# Design review: a minibinder against a DUF2089 domain-containing protein

The binder covers a mostly helical surface on a DUF2089 domain-containing protein from a Bacillota bacterium. At one end, a proline and a glycine lie among threonines and charged side chains. At the other, a small hydrophobic patch is bordered by acidic and basic residues. The binder is an 85-residue helical minibinder that meets this surface mainly through its second helix.

Target sequence: MEQNWIKVLNEDDKELIRRFVLASGSLKDLAVYYNVTYPTIRGRIDRLIEKIKLSESNDDPYVAYIKSMALEGKITVESAKELIDVFRENKEV

Starting binder: PSMVEIREAEAAELEADVDESVSKIENGEVEDPGAFRQLVNYQLERVTILKLKVLDLDPKLRERIEDLERRIGRAERKLRKLLAQ

All structures and outcomes here are computed predictions, not laboratory measurements.

In the starting model, binder Q38, L39 and Y42 cover the stretch from target T37 to D46. Binder E45 and K53 form salt bridges with target R47 and E50, respectively, and binder I49 packs between them. Binder L52 sits on the hydrophobic patch of target A70, L71 and V77, while binder K51, L55 and D56 reach target E78, K81 and R88, in that order. Each variant is made from, and compared with, the best design so far, called the incumbent.

## The glutamates and the hydrophobic patch

Compared with the incumbent, the binder carrying K53->H shows a loss of predicted affinity. Binder K53 forms a salt bridge with target E50, although it also lies near the like charge of the target's own K53. Histidine packs against E50 and hydrogen-bonds to it, but is mostly neutral, so giving up the ion pair may be the cost. Binder Y42 also loses its hydrogen bond to target R42.

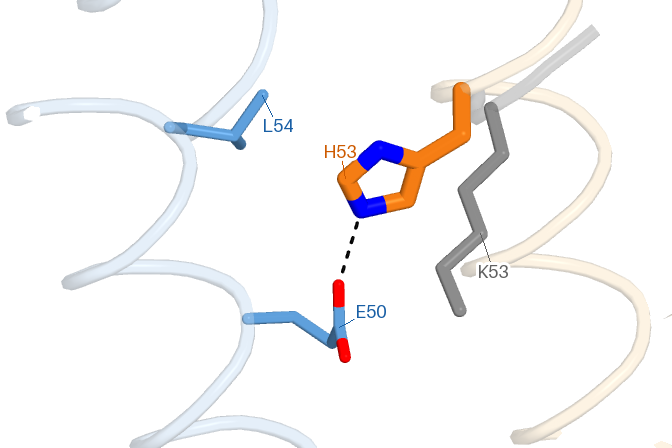
Binder K53->H, with the old side chain in gray, the new one in orange, and target E50 and L54 in blue. Dashes in these pictures mark polar contacts in a single prediction; only those that persist from model to model count as bonds in the text.

Introducing K51->F sharply lowers predicted affinity. Binder K51 does two jobs, lying against target V77 and pairing its charge with target E78. Phenylalanine cannot form that pair, which is a plausible cause, but the variant has no reliable modelled pose in which to check it.

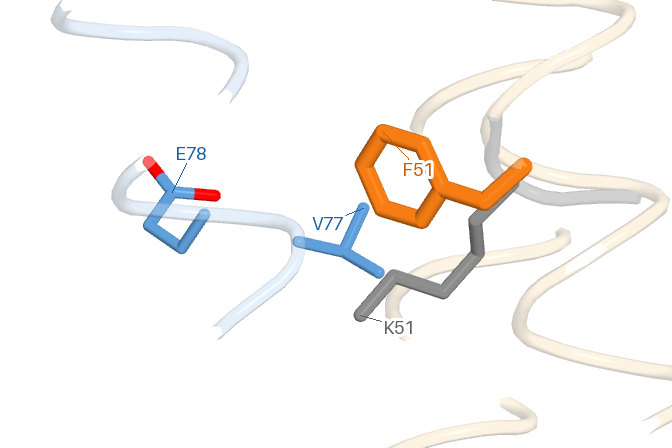
Binder K51->F beside target V77 and E78.

The change K51->N is predicted to destabilize the complex. Asparagine still touches target V77, but the short, neutral amide gives up the salt bridge to E78. Among other shifts, binder D56 gains a bridge to target K67 and binder Y42 loses its hydrogen bond to target R42. Contact with V77 alone seems insufficient at this position.

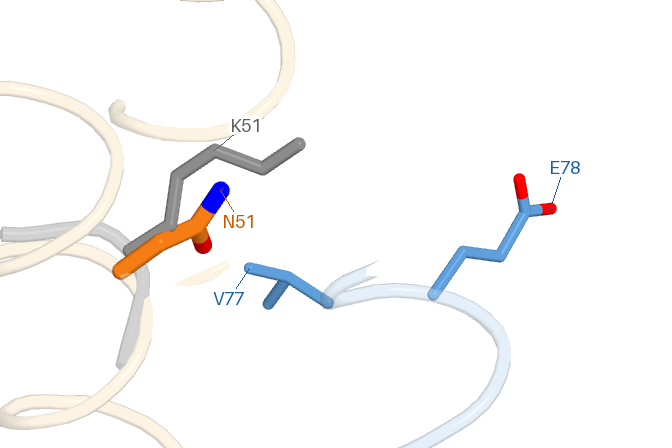
Binder K51->N beside target V77 and E78.

Against the incumbent, the binder carrying L52->Y shows a large loss of computed affinity. Leucine rests on target A70, L71 and V77, whereas the tyrosine variant cannot be placed with confidence. A long ring with a polar tip may be too much for this small patch. The starting design remains the incumbent.

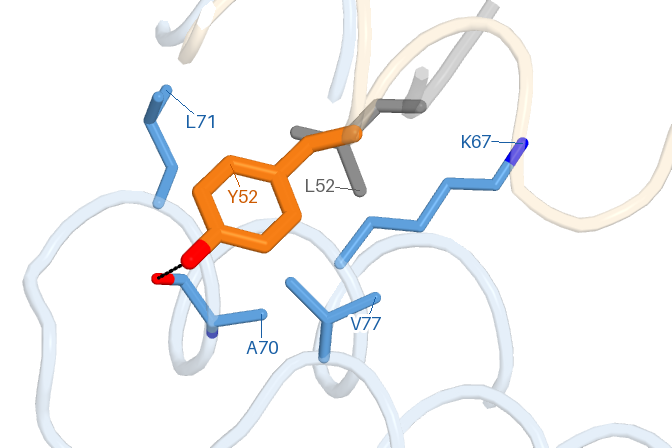
Binder L52->Y with target K67, A70, L71 and V77.

## Target R47 and the binder's framework

Introducing A12->E, P33->E, Q43->H and E45->V together raises predicted affinity, and this variant becomes the incumbent. Binder position 12, in helix 1, and positions 33 and 43, in helix 2, make no lasting target contact before or after. At position 45, valine keeps the packing on target G43 and replaces the salt bridge to target R47 with packing against it, while binder Y42 loses its hydrogen bond to target R42. Arginine's hydrocarbon stem can suit a nonpolar neighbor, but none of the four changes is tested alone, so the credit stays with the set.

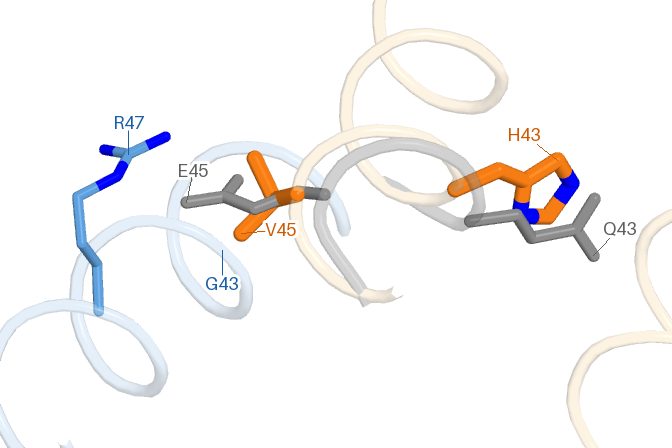
Binder E45->V and Q43->H with target G43 and R47.

The change V54->I stabilizes the modelled complex and is carried forward. Neither residue at this helix 2 position holds a contact with the target, but the neighbors shift. Binder D56 trades its salt bridge with target R88 for one with K67, coming near the like charge of target D59. Binder L52 loses contact with target A70, and binder R62 is no longer close to the positive target K81. The extra methylene may adjust how the binder's helices sit, though no direct contact explains the gain.

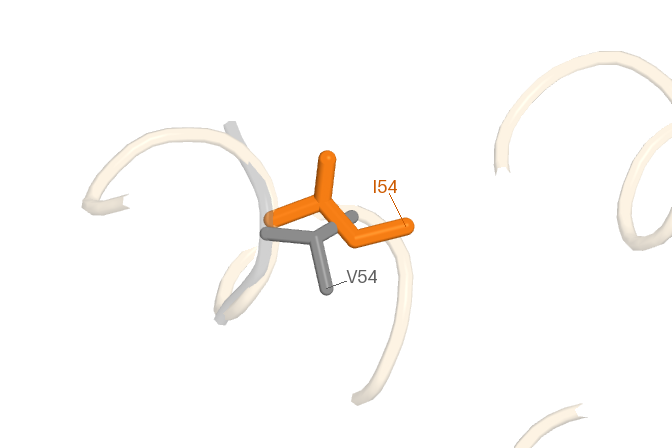
Binder V54->I, with no target residue close enough to be drawn.

## Along helix 2, from target P39 to K67

Relative to the incumbent, the binder carrying L39->T, Y42->L, V45->I and D56->E shows a large loss of predicted affinity. Threonine only grazes target P39, where binder L39 packs. Leucine at 42 keeps target P39 and R42 but loses G43 and the hydrogen bond to D46, and binder Q38 stops packing against target T37. Isoleucine at 45 touches target G43 as well as R47, and glutamate at 56 keeps the bridge to target K67. Thinner contact around P39 is a likely contributor, but this variant cannot separate the four effects.

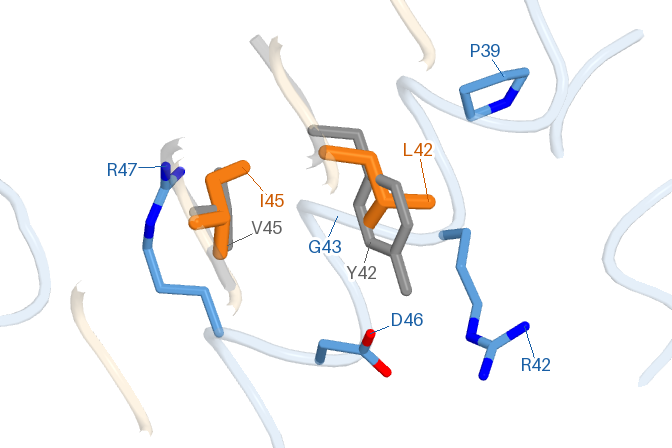
Binder Y42->L and V45->I with target P39, R42, G43, D46 and R47.

Introducing D56->E alone lowers predicted affinity. Like aspartate, glutamate pairs with target K67 and lies near target D59, and it adds some packing on K67. The contacts do not account for the loss; a longer, more flexible side chain may simply cost more to hold in place.

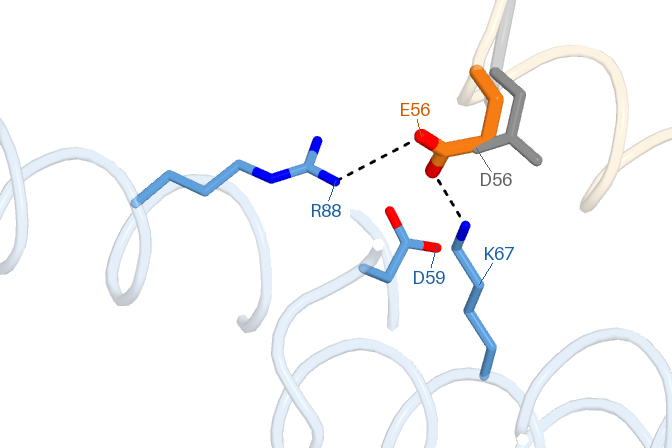
Binder D56->E among target D59, K67 and R88.

Together, V45->K, T48->K, L52->V and I72->A strongly destabilize the modelled complex. Lysine at 45 loses valine's packing on target R47 and only brushes G43, while bringing a positive charge toward that arginine's part of the surface. Lysine at 48 packs against target L71, which threonine hardly reaches. The shorter valine at 52 keeps target K67 and L71 but loses V77. Binder position 72, in helix 3, has no stable target contact, though alanine there could loosen the fold. Any of these may contribute.

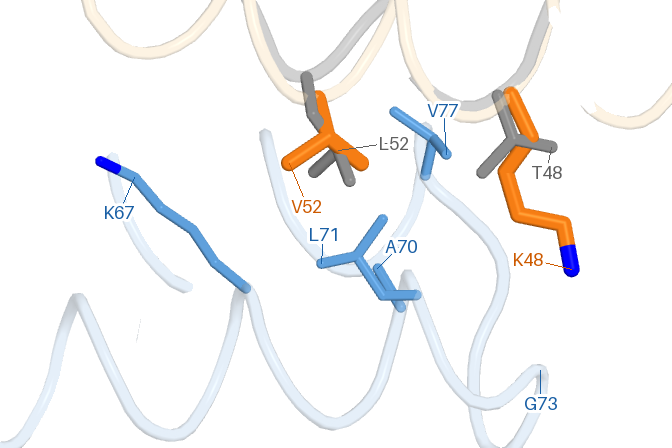
Binder L52->V and T48->K with target K67, A70, L71, G73 and V77.

## Polar partners at target E78, D46 and K67

Compared with the incumbent, the binder carrying K51->Y shows a large drop in computed affinity. Tyrosine keeps the contact with target V77 but forfeits the salt bridge to E78. Packing on V77 also rearranges, with binder T48 gaining it and binder L52 losing it. Both aromatic replacements fare very poorly, suggesting that bulk adds to the cost of the lost charge.

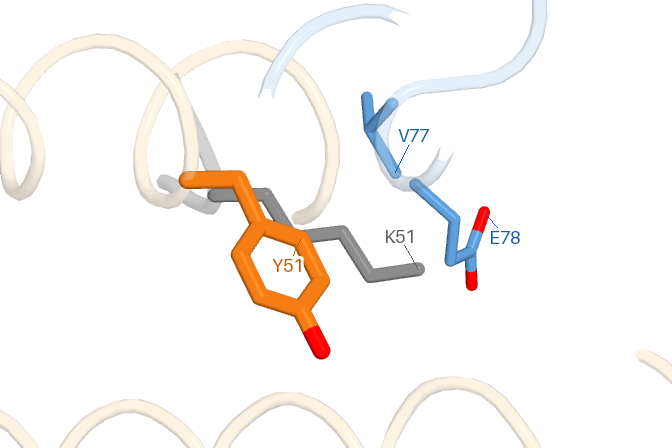
Binder K51->Y beside target V77 and E78.

Introducing Y42->L alone greatly lowers predicted affinity. The tyrosine spreads across target P39, R42 and G43 and hydrogen-bonds to D46. Glycine leaves room for a flat ring to lie close to a helix, and leucine offers neither that ring nor a hydroxyl. The variant's pose is uncertain, so this explanation is an inference, but the change could by itself account for the poor showing of the earlier combination that includes it.

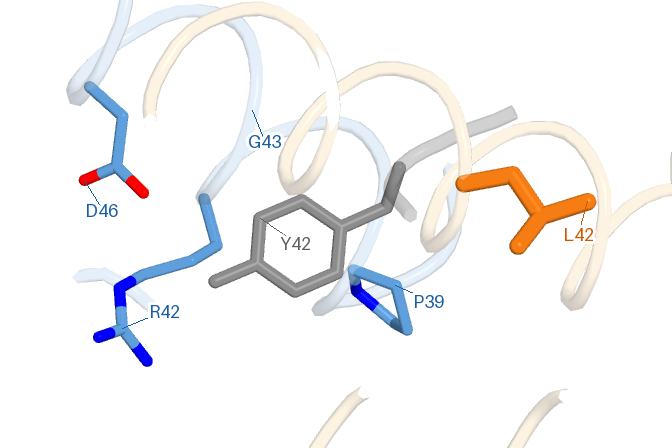
Binder Y42->L, laid onto the earlier design's pose, with target P39, R42, G43 and D46.

The change D56->T is predicted to destabilize the complex severely. Threonine hydrogen-bonds to target K67, packs against K67 and R88, and removes the like-charge approach to target D59. These apparent benefits do not seem to repay the loss of aspartate's salt bridge with K67.

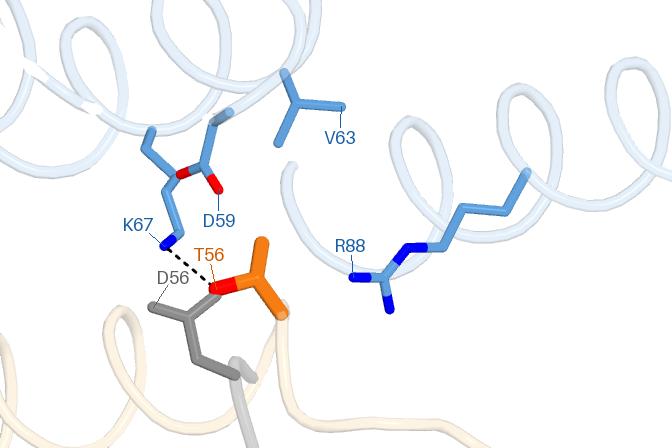
Binder D56->T among target D59, V63, K67 and R88.

Against the incumbent, the binder carrying K51->R shows a loss of predicted affinity. Arginine preserves the positive charge and the contact with target V77, yet forms no salt bridge with E78 in the model. The position appears to need lysine's particular reach and shape as well as its charge.

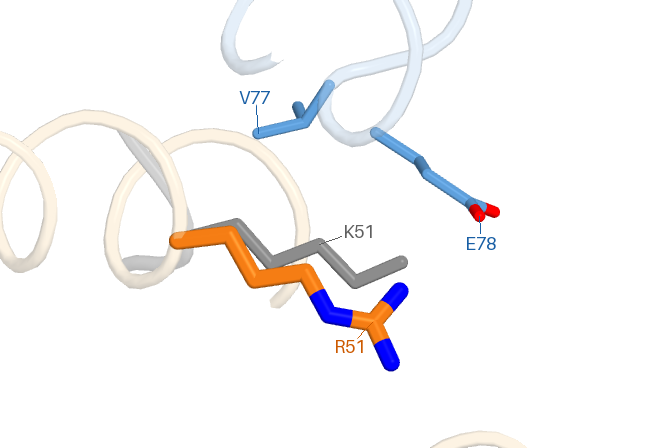
Binder K51->R beside target V77 and E78.

## The patch around target L71 and its rim

Introducing T48->I steeply lowers computed affinity. Binder T48 only skims target A70, L71 and V77, and isoleucine makes fuller contact with L71. Farther along the helix, however, binder Y42 loses its hydrogen bond to target D46. Added bulk here may shift the helix enough to disturb a distant contact.

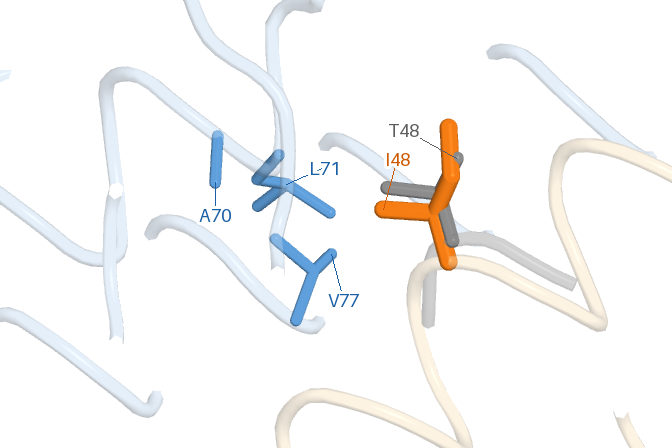
Binder T48->I with target A70, L71 and V77.

The change L52->I leaves the predicted stability of the complex about the same. Isoleucine keeps leucine's contacts with target K67, L71 and V77 and adds A70. The patch seems to accept either aliphatic shape at this size, and the incumbent retains leucine.

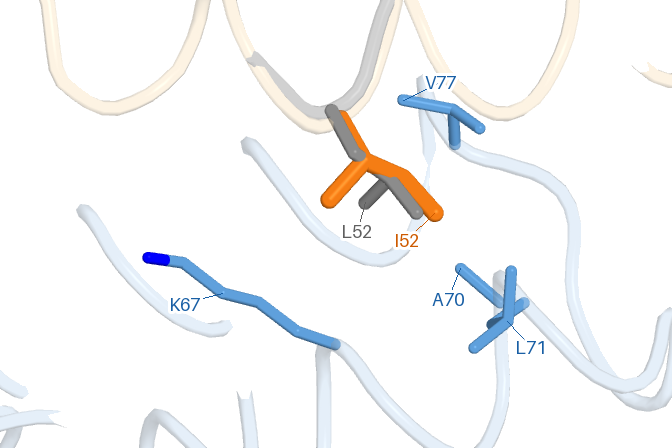
Binder L52->I with target K67, A70, L71 and V77.

Relative to the incumbent, the binder carrying D56->G shows a large loss of expected affinity. Glycine gives up the salt bridge to target K67 and holds no other target contact. It also favors helices poorly, so it may fray this end of helix 2. As with threonine, relief from target D59 does not appear to compensate.

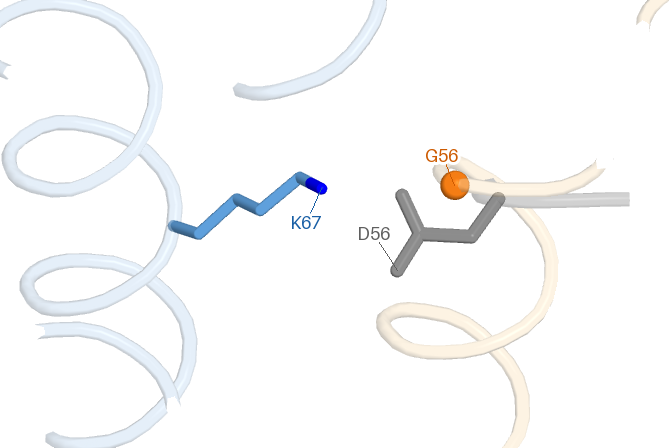
Binder D56->G beside target K67.

Introducing L39->F, I49->K, L55->Q and D56->Q together sharply lowers predicted affinity. In the incumbent, binder L39 rests on target P39, binder I49 on target D46 and E50, and binder L55 on target K81, while binder D56 pairs with target K67. A lysine might look suited to the two acids near position 49, but the set alters three packing residues and removes an ion pair at once. No dependable pose emerges, and the loss cannot be assigned to one change.

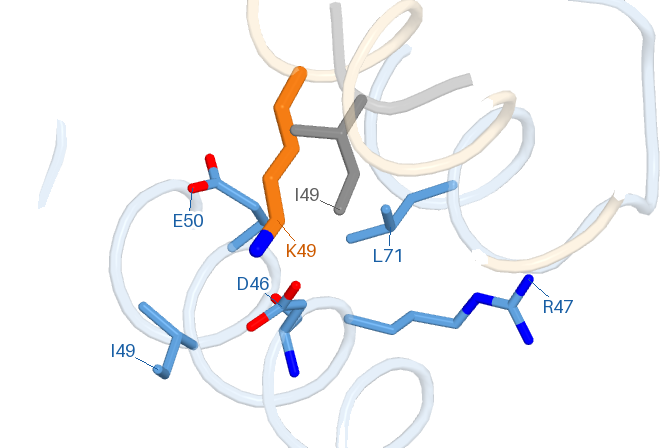
Binder I49->K, laid onto the earlier design's pose, with target D46, R47, I49, E50 and L71.

## Target E50 and the binder's first helix

The change K53->H, made on the present incumbent, stabilizes the modelled complex and is carried forward. In this background binder K53 scarcely reaches target E50, whereas histidine packs against it and forms a hydrogen bond. Histidine makes the same contacts in the starting design, but there it displaces a salt bridge. The opposite outcomes probably reflect what the lysine is contributing in each case, which makes a rejected change worth revisiting once its surroundings move.

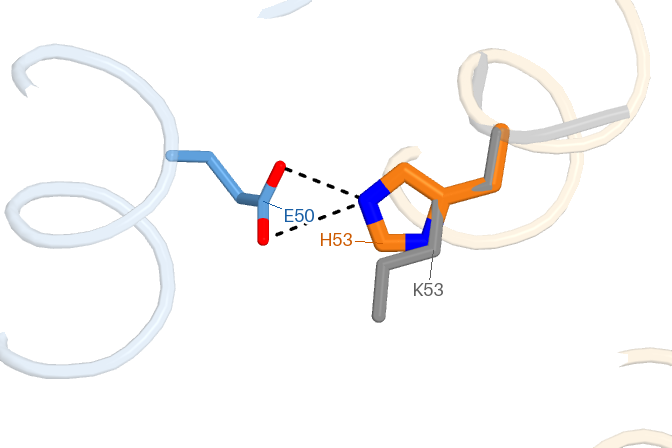
Binder K53->H beside target E50.

Compared with this new incumbent, the binder carrying S21->T shows a loss of predicted affinity and is set aside. Neither side chain at this helix 1 position keeps a target contact. Even so, binder D56 leaves target K67 and D59 to pair with R88, and binder E66 and E69 come near the like charge of target E78. A branched side chain may nudge the helices into a less favorable arrangement, but the link is indirect.

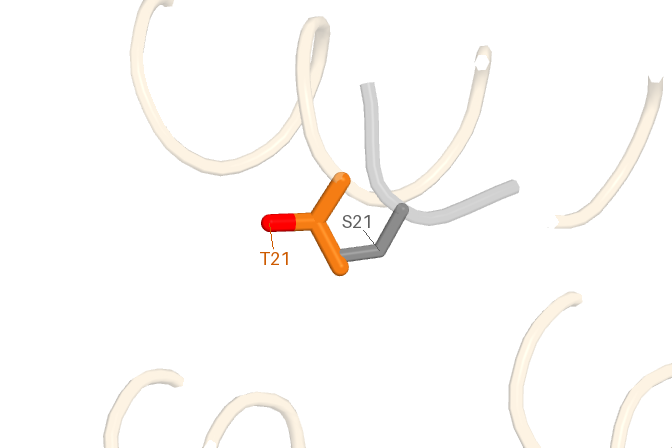
Binder S21->T, with no target residue close enough to be drawn.

## The interface as a whole

The best design carries A12->E, P33->E, Q43->H, E45->V, K53->H and V54->I. It is predicted to bind far better than the starting design, and its interface is modelled with confidence.

Final binder: PSMVEIREAEAEELEADVDESVSKIENGEVEDEGAFRQLVNYHLVRVTILKLHILDLDPKLRERIEDLERRIGRAERKLRKLLAQ

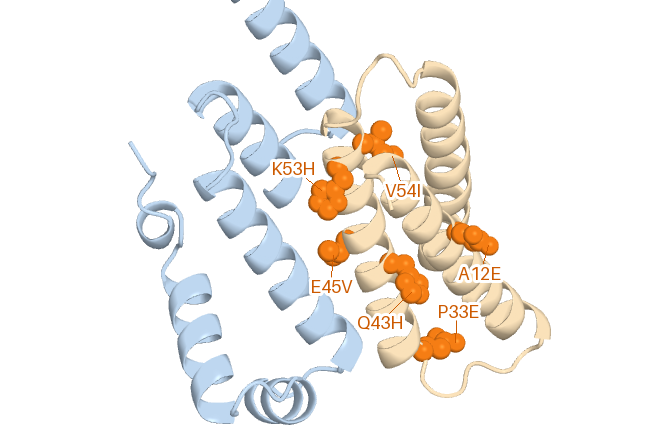
The whole final complex, with the target in pale blue, the binder in pale orange, and the side chains that differ from the start as orange spheres.

The predictions favor an interface carried by helix 2. At one end, they favor a tyrosine at binder position 42, covering target P39, R42 and G43 and hydrogen-bonding to D46. Beside it, binder Q38 hydrogen-bonds to target T37 and T40, and binder L39 covers target P39. Farther along, binder V45 lies on target R47, binder I49 on target D46 and E50, and binder L55 on target V77 and K81. None of these five supporting positions is varied alone, so their preferences are less certain.

Around the hydrophobic patch, the predictions favor leucine or isoleucine at binder position 52, flanked by two specific ion pairs: lysine at 51 for target E78 and aspartate at 56 for target K67. Even replacements of the same charge fall short at both. Histidine at binder position 53 is favored for target E50 where lysine no longer forms a salt bridge.

The changes to avoid, on these predictions, are aromatic rings at binder positions 51 and 52, leucine at 42, added bulk at 48 and loss of the charge at 56. Positions outside the contact surface also count, with isoleucine favored at 54 and serine at 21, so each change is best judged by its effect along the whole interface.